# Variants of a minibinder against an Actinomycetes DUF779 domain-containing protein

Target, a DUF779 domain-containing protein: MPEDVARVAITDQAQHMLEGLIRRHGAVMFHQSGGCCDGSSPMCYPRGEFRVGASDVLLGTVADDTPFWMSADQYEYWKHTHLTVDVVPGRGSGFSLEAPEGVRFLIRSRLLTDEEFTRLESAPPPRTGADLE

Starting minibinder: GPDVEQQPITPGARQRLLKIFRLIRREYRGVRADPHPGSPEGRAKKAMALLVMDIFLELSAVFSEDPQIRDLRRRVRRWFADLLAQ

Computed backbone of the complex, before any changes:
Amino acid sequence: MPEDVARVAITDQAQHMLEGLIRRHGAVMFHQSGGCCDGSSPMCYPRGEFRVGASDVLLGTVADDTPFWMSADQYEYWKHTHLTVDVVPGRGSGFSLEAPEGVRFLIRSRLLTDEEFTRLESAPPPRTGADLE
Amino acid sequence: GPDVEQQPITPGARQRLLKIFRLIRREYRGVRADPHPGSPEGRAKKAMALLVMDIFLELSAVFSEDPQIRDLRRRVRRWFADLLAQ
């Protein structure tokens, strides 16, 4: 449906940075884990380099076709929210593609509205890593 | 904070925030009960708890004039400060 509610979006600034990374590295992906490194900052990897786990959730796509994956543990909290990928100055993880640019990606969040939540609950659940096999 | 524009809370938004709060309470209690808090696993559990507390405070800020939400936020802030002091 053309009015599908998205769970994730991206700011113009973050999209600009992302487009530069795609030109340099080819197709990329985001992965948000609840791990020790930075639970509020998604990692940006070359597509195919990071192995998505079977229980990881495909939250959506940004900037046309860049997937945003999330661990199942994180999804239990984020399924109630709308996320926006942004970018700020600062030191990111050395394993994330944006770090050499002197910036880091992060998520900003708000609670889904009642209408957004109802539409998402009535839609098919997000695909998982198991669905790729 | 006091500078965030306020919105009236709906029953649905209240229900969702309460579900998140209960998950945070469980995370907090799990960190407090951890027999090996200095282990890599213990540190990760603490980091996760602090993250979800911060997220809750961000999500609930626009409803902070509601008495119930204000009380939940106060309790989460107390837990956050407790874990930072460790």

All structures and binding outcomes were computed by a predictive model, not measured.

## 1. K19T and E27D

K19T and E27D, both in binder helix 1, together outperformed the starting design in silico. T19 rested against target H80, whereas K19 had lacked a stable partner, and the shorter D27 preserved the hydrogen bond to target Y77. Binder L23 and I24 also gained backbone hydrogen bonds to that tyrosine, although E58 lost its bond to target S109. Neither edit could be credited alone, and both entered the working design.

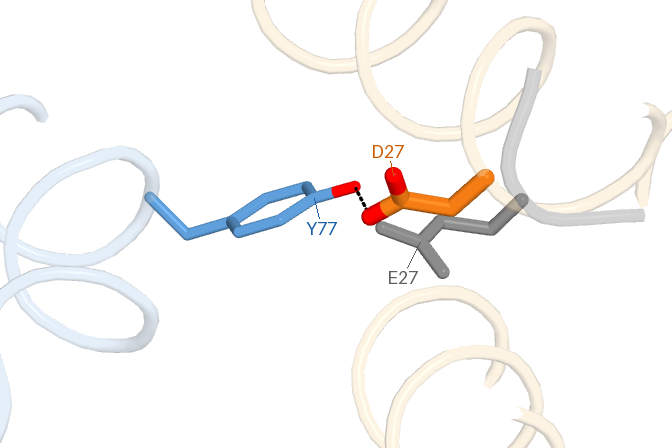
E27D beside target Y77, with the old side chain in gray, the new one in orange and the target in blue. Only one of the repeated predictions is pictured each time, with dashes for its possible hydrogen bonds; a bond that most other predictions lack is treated as absent in the text.

## 2. L23V

L23V, in helix 1, was computed to be strongly unfavorable. Leucine had touched target E76 and Y77, but valine reached only Y77, and the backbone hydrogen bonds from binder positions 23 and 24 disappeared. The shorter, β-branched side chain probably fitted this target helix less well.

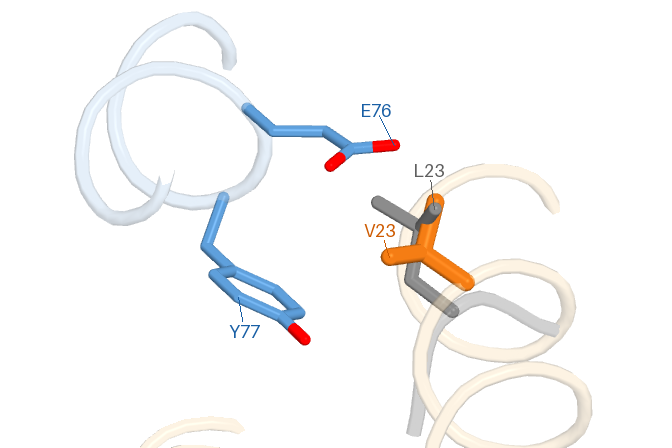
L23V with target E76 and Y77.

## 3. R26K

The helix 1 edit R26K underperformed the working design in silico. Despite retaining the positive charge, lysine lost the salt bridge to target E76, and binder L23 also lost contact with that glutamate. Arginine's longer reach and broad guanidinium group may have mattered here.

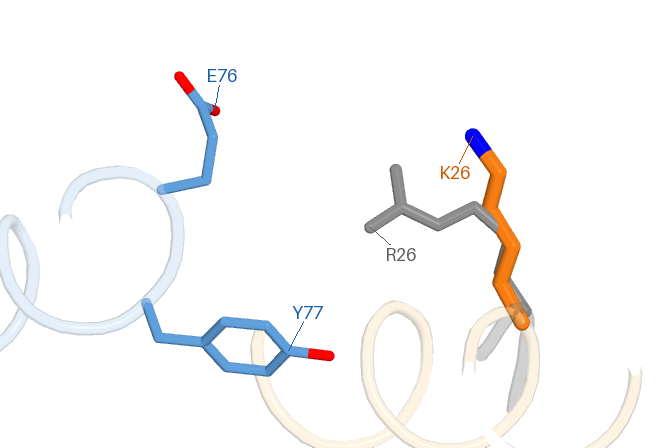
R26K near target E76 and Y77.

## 4. L23I and E58S

Combining L23I in helix 1 with E58S in helix 2 was computed to be unfavorable. Isoleucine still met target E76 and Y77, but the tyrosine lost its contact with binder I20 and its backbone hydrogen bonds with binder positions 23 and 24. S58 gave up a marginal contact with target S109. The two effects were not separated.

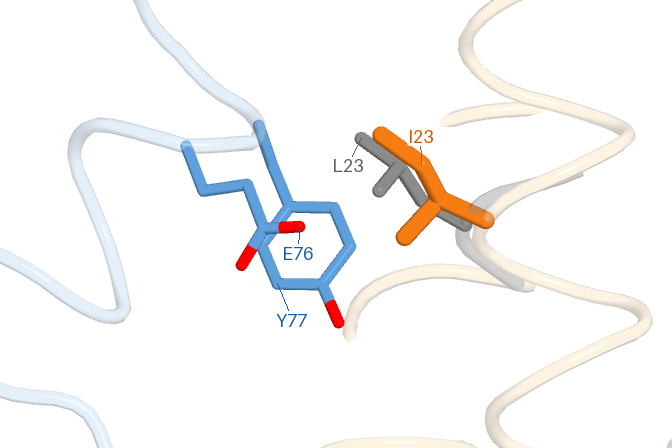
L23I alongside target E76 and Y77.

## 5. R16Y and L59T

With R16Y in helix 1 and L59T in helix 2, the variant underperformed severely in silico. No reliable binding arrangement was predicted, so the new contacts were unknown. R16 had formed a salt bridge with target D114, bonded to the target L112 backbone and leaned on target F117, while L59 had covered target T81, S109 and R110. Removing the charge, adding polarity at position 59, or both could have been responsible.

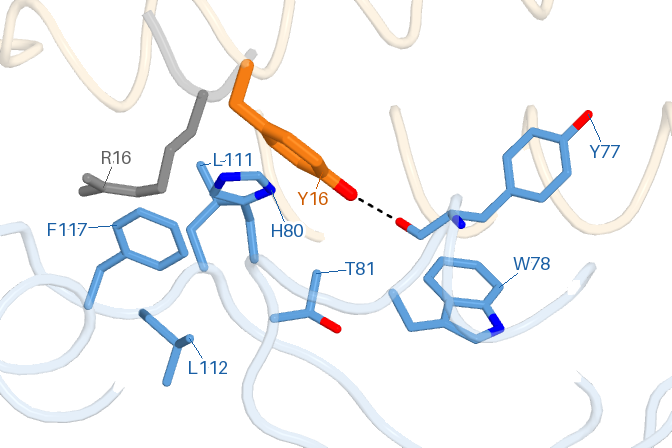
R16Y with target residues including H80, L111, L112 and F117.

## 6. L23Y

L23Y was computed to be highly unfavorable. The ring stayed against target Y77 but not E76, and Y77 lost its backbone hydrogen bonds with binder positions 23 and 24 and its contact with binder I20. Extra bulk apparently served no better than valine's smaller size.

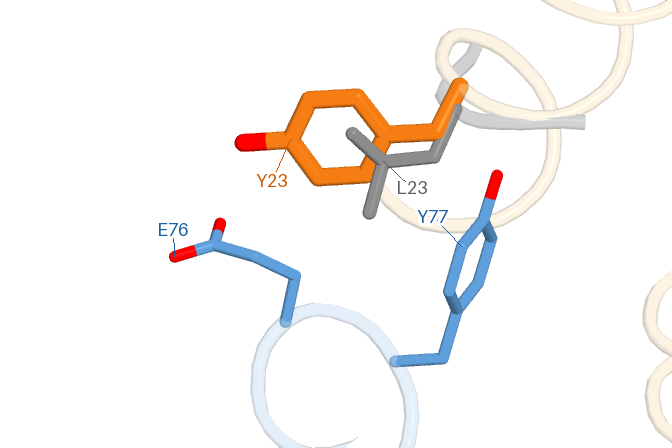
L23Y next to target E76 and Y77.

## 7. F63Y

The loop edit F63Y was computed to be roughly neutral and was not retained. Both rings only grazed target L111, suggesting that the added hydroxyl had little to engage at this edge of the interface.

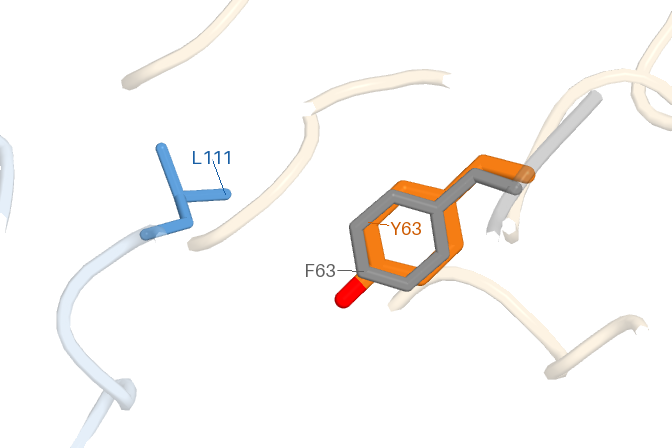
F63Y near target L111.

## 8. L51H

L51H, in helix 2, performed on a par with the working design in silico. Histidine kept leucine's contact with target G39, hydrogen-bonded to its backbone and also touched target S40. The cost of desolvating a polar ring may have offset these additions, and leucine stayed.

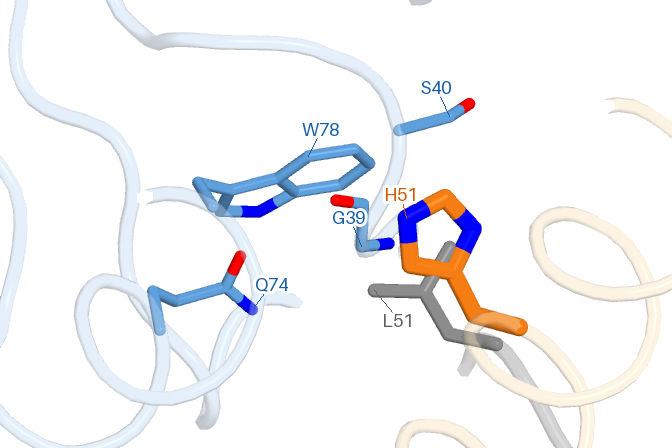
L51H among target G39, S40, Q74 and W78.

## 9. I24V

I24V, in helix 1, left the computed outcome essentially unchanged and was set aside. Valine merely brushed target Y77 and lacked isoleucine's backbone hydrogen bond to it, while binder R16 gained contact with target L111. That hydrogen bond therefore seemed dispensable on its own.

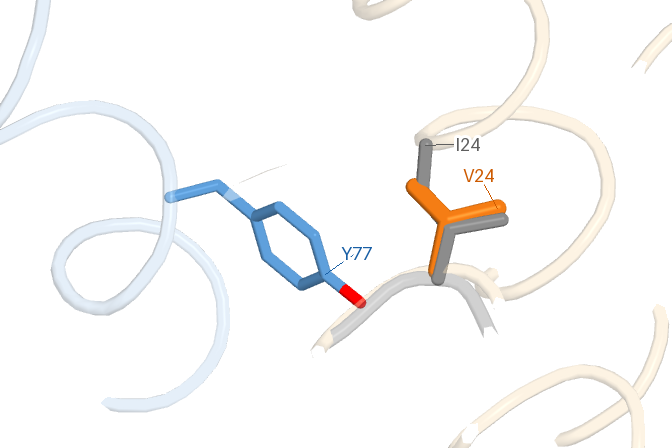
I24V beside target Y77.

## 10. L59V

L59V, in helix 2, was computed to be favorable and joined the working design. Valine exchanged contact with target T81 for L111 while retaining S109 and R110. Neighboring binder E58 now lay against target R108 and S109 and hydrogen-bonded to the S109 backbone. A smaller nonpolar side chain plausibly let the helix settle against this target strand.

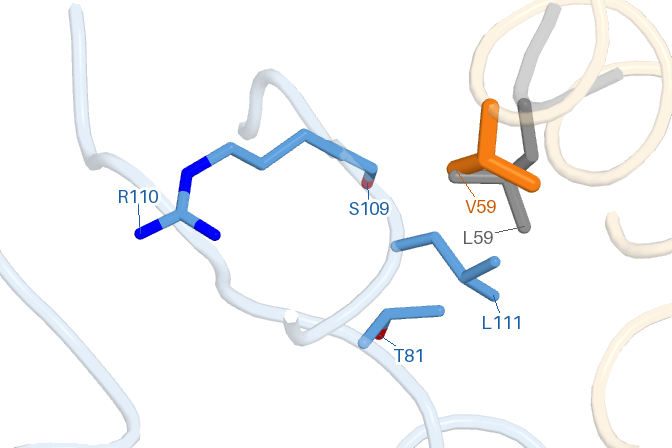
L59V with target T81, S109, R110 and L111.

## 11. I24R and F63H

Together, I24R and F63H underperformed the working design by a wide margin in silico. R24 still touched target Y77, but that residue lost its backbone hydrogen bonds with binder positions 23 and 24 and its contact with binder I20. H63 lost phenylalanine's faint contact with target L111, and binder M48 separated from target D73. A long, charged residue may have disturbed the nonpolar cluster around target Y77, although neither edit was tested alone.

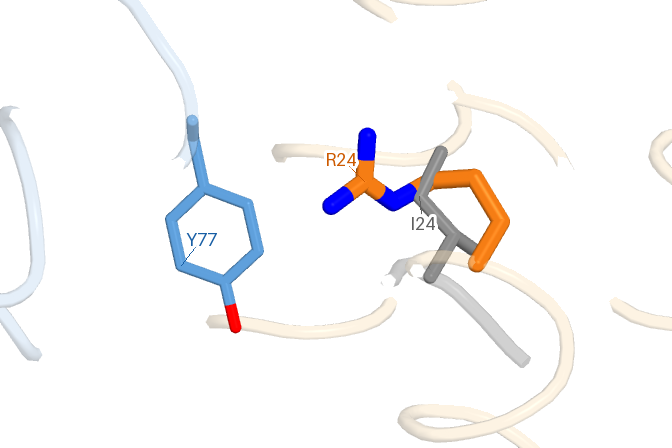
I24R next to target Y77.

## 12. T19H and E58N

The pair T19H and E58N was computed to be unfavorable. H19 maintained the contact with target H80. N58 hydrogen-bonded to both the backbone and side chain of target S109 but no longer lay against target R108, and binder R26 lost its salt bridge to target E76. Removing a negative charge near the target arginine may have contributed.

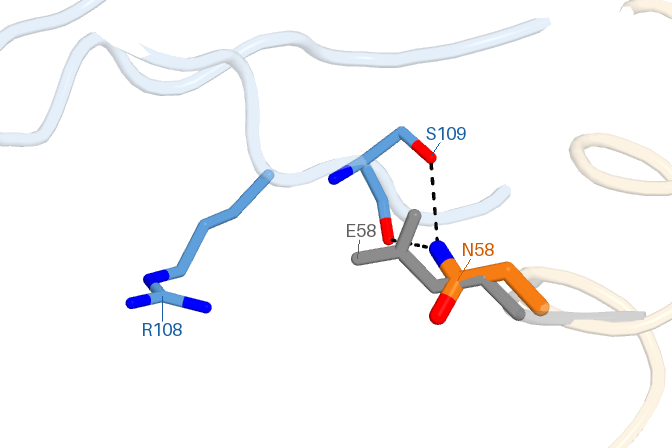
E58N alongside target R108 and S109.

## 13. I55L

I55L, in helix 2, greatly outperformed the working design in silico and was carried forward. Isoleucine had contacted only target W78, whereas leucine spanned target Y77, W78 and T81, and binder L51 now reached W78 too. Moving the branch point outward probably filled this largely aromatic surface better, and leucine also generally favors helices.

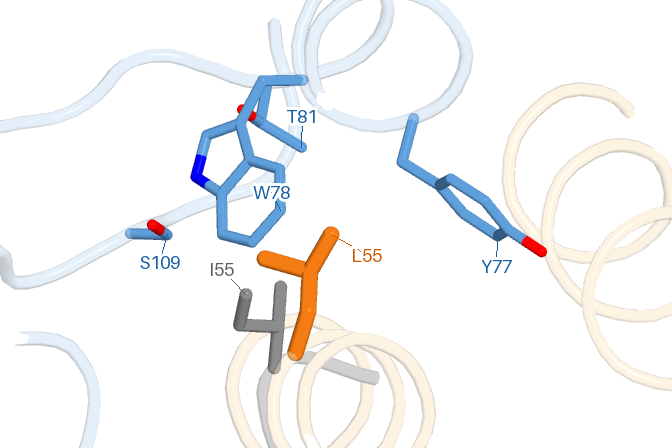
I55L among target Y77, W78, T81 and S109.

## 14. I20L and L55N

The variant bearing I20L in helix 1 and L55N underperformed in silico. L20 preserved the contacts with target Y77 and H80, while N55 hydrogen-bonded to target Y77 and S109 but lost T81. The backbone hydrogen bonds of target Y77 shifted from binder L23 and I24 to binder V52 and F56. The new polar interactions apparently did not repay the lost nonpolar fit, though the edits were not separated.

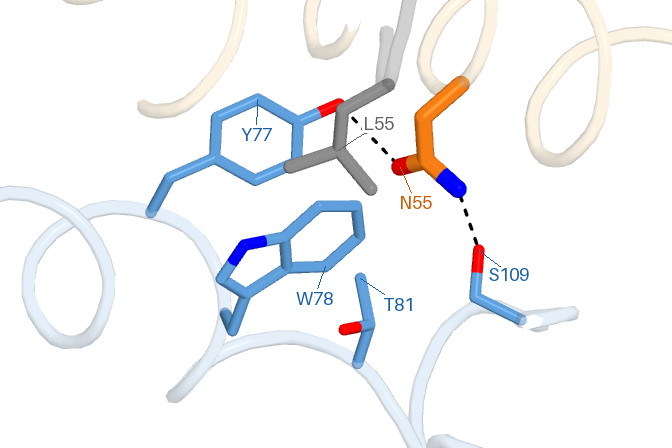
L55N with target Y77, W78, T81 and S109.

## 15. L55Q

L55Q was computed to be unfavorable. Glutamine retained target W78 and bonded to target S109, but surrendered target Y77 and T81, and binder L51 lost its contact with W78. This single edit supported a preference for nonpolar packing over hydrogen bonding at position 55.

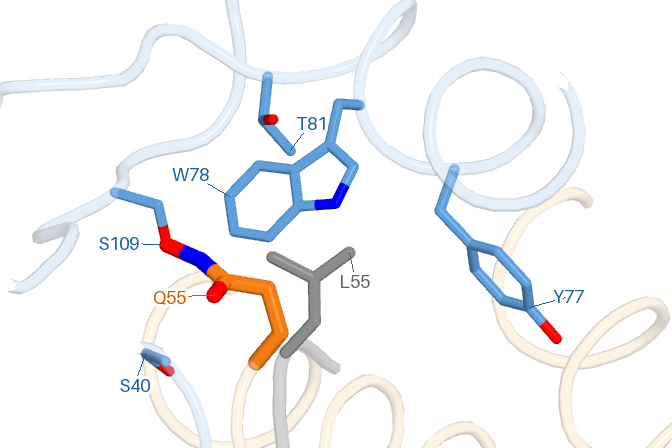
L55Q near target S40, Y77, W78, T81 and S109.

## 16. I24Y

In silico, I24Y underperformed the working design. The new ring made only glancing contact with target Y77, which also lost its contact with binder I20 and its backbone hydrogen bonds with binder positions 23 and 24. Since valine had been tolerated, the position appeared to suit compact aliphatic residues.

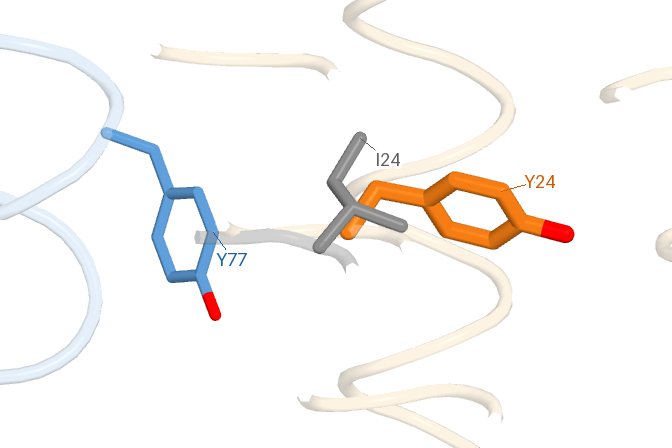
I24Y beside target Y77.

## 17. V52D and L55M

V52D and L55M, both in helix 2, were jointly computed to be unfavorable. M55 reached the same target residues as leucine, and D52 added hydrogen bonds to target Q74 and W78 while staying against Y77. Binder I20, however, lost contact with that tyrosine, and binder I24 lost its bond to it. Placing a carboxylate against aromatic rings or ordering a flexible methionine could each have carried a cost.

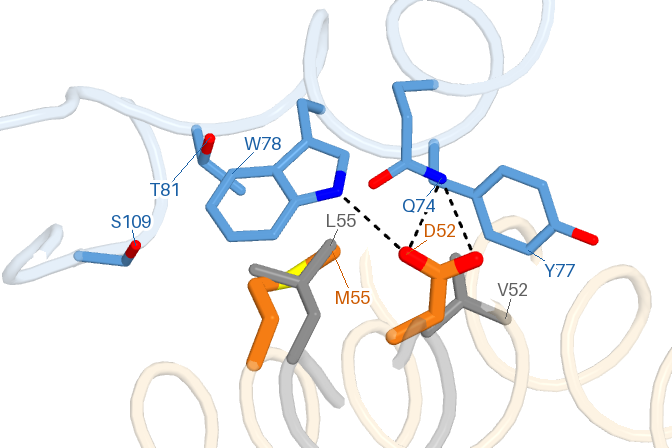
V52D and L55M with target Q74, Y77, W78, T81 and S109.

## 18. M48F

M48F, in helix 2, made no appreciable difference in silico and was not adopted. Phenylalanine covered target D73, Q74 and Y77 as methionine had, suggesting that either large nonpolar residue could serve.

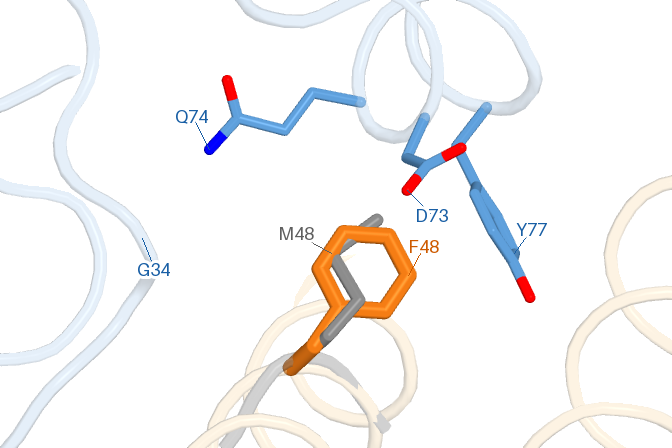
M48F near target G34, D73, Q74 and Y77.

## 19. L23F and V52Y

L23F with V52Y was computed to be markedly unfavorable. F23 retained leucine's contacts, and Y52 extended from target Y77 to Q74 and W78. Elsewhere, binder R26 lost its salt bridge to target E76, binder I24 no longer nestled against target Y77, and binder R16 left target L111. Crowding by one or both rings was a plausible cause.

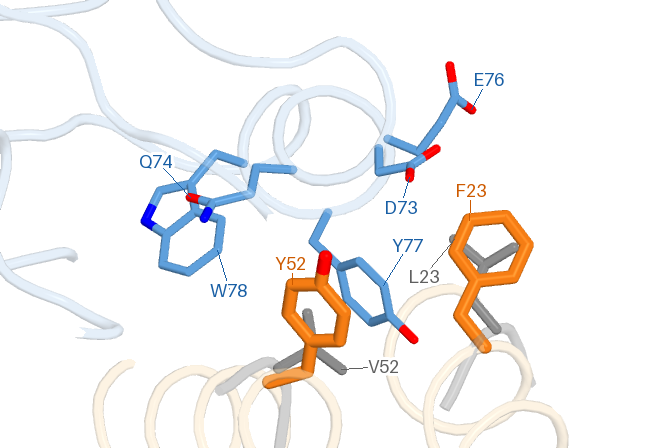
L23F and V52Y among target D73, Q74, E76, Y77 and W78.

## Final design and target preferences

Variant 13 was the best overall. It carried K19T, E27D, I55L and L59V, far outperformed the starting design in silico and had a confidently predicted interface.

Final sequence: GPDVEQQPITPGARQRLLTIFRLIRRDYRGVRADPHPGSPEGRAKKAMALLVMDLFLEVSAVFSEDPQIRDLRRRVRRWFADLLAQ

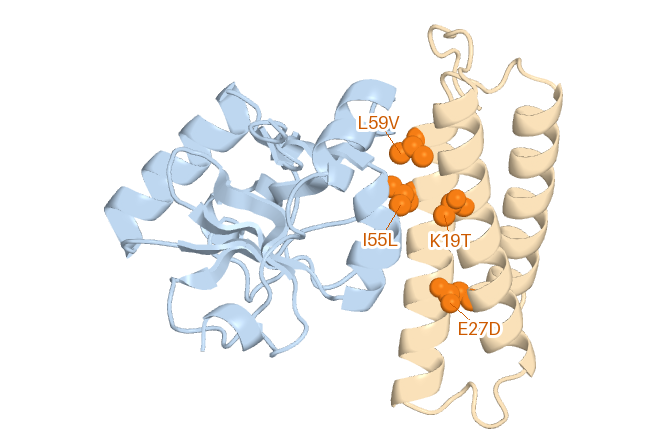
The final complex, with the target in pale blue, the binder in pale orange and side chains that differ from the start as orange spheres.

The predictions favored a binder that surrounded target Y77 and W78 with closely fitting nonpolar side chains, drawn from binder positions 20, 23, 24, 48, 51, 52 and 55. Leucine was preferred at 23 and 55, where even isoleucine appeared in poorer designs. Position 24 accepted isoleucine or valine, 48 methionine or phenylalanine, and 51 histidine as well as leucine. Along the target strand from R108 to L111, the favored arrangement was a compact valine at binder position 59 beside glutamate at 58.

Around this core, the best model paired binder R16 with target D114 and binder R26 with target E76, where lysine was an inferior substitute. It also placed binder T19 against target H80 and hydrogen-bonded binder D27 to target Y77.

The predictions argued against shrinking or enlarging binder L23, adding bulk at 24 and placing polar amides at 55. On the weaker evidence of paired edits, they also disfavored aspartate or tyrosine at 52 and the replacement of R16 or E58. Overall, they rewarded aliphatic shape and preserved salt bridges more consistently than additional hydrogen bonds.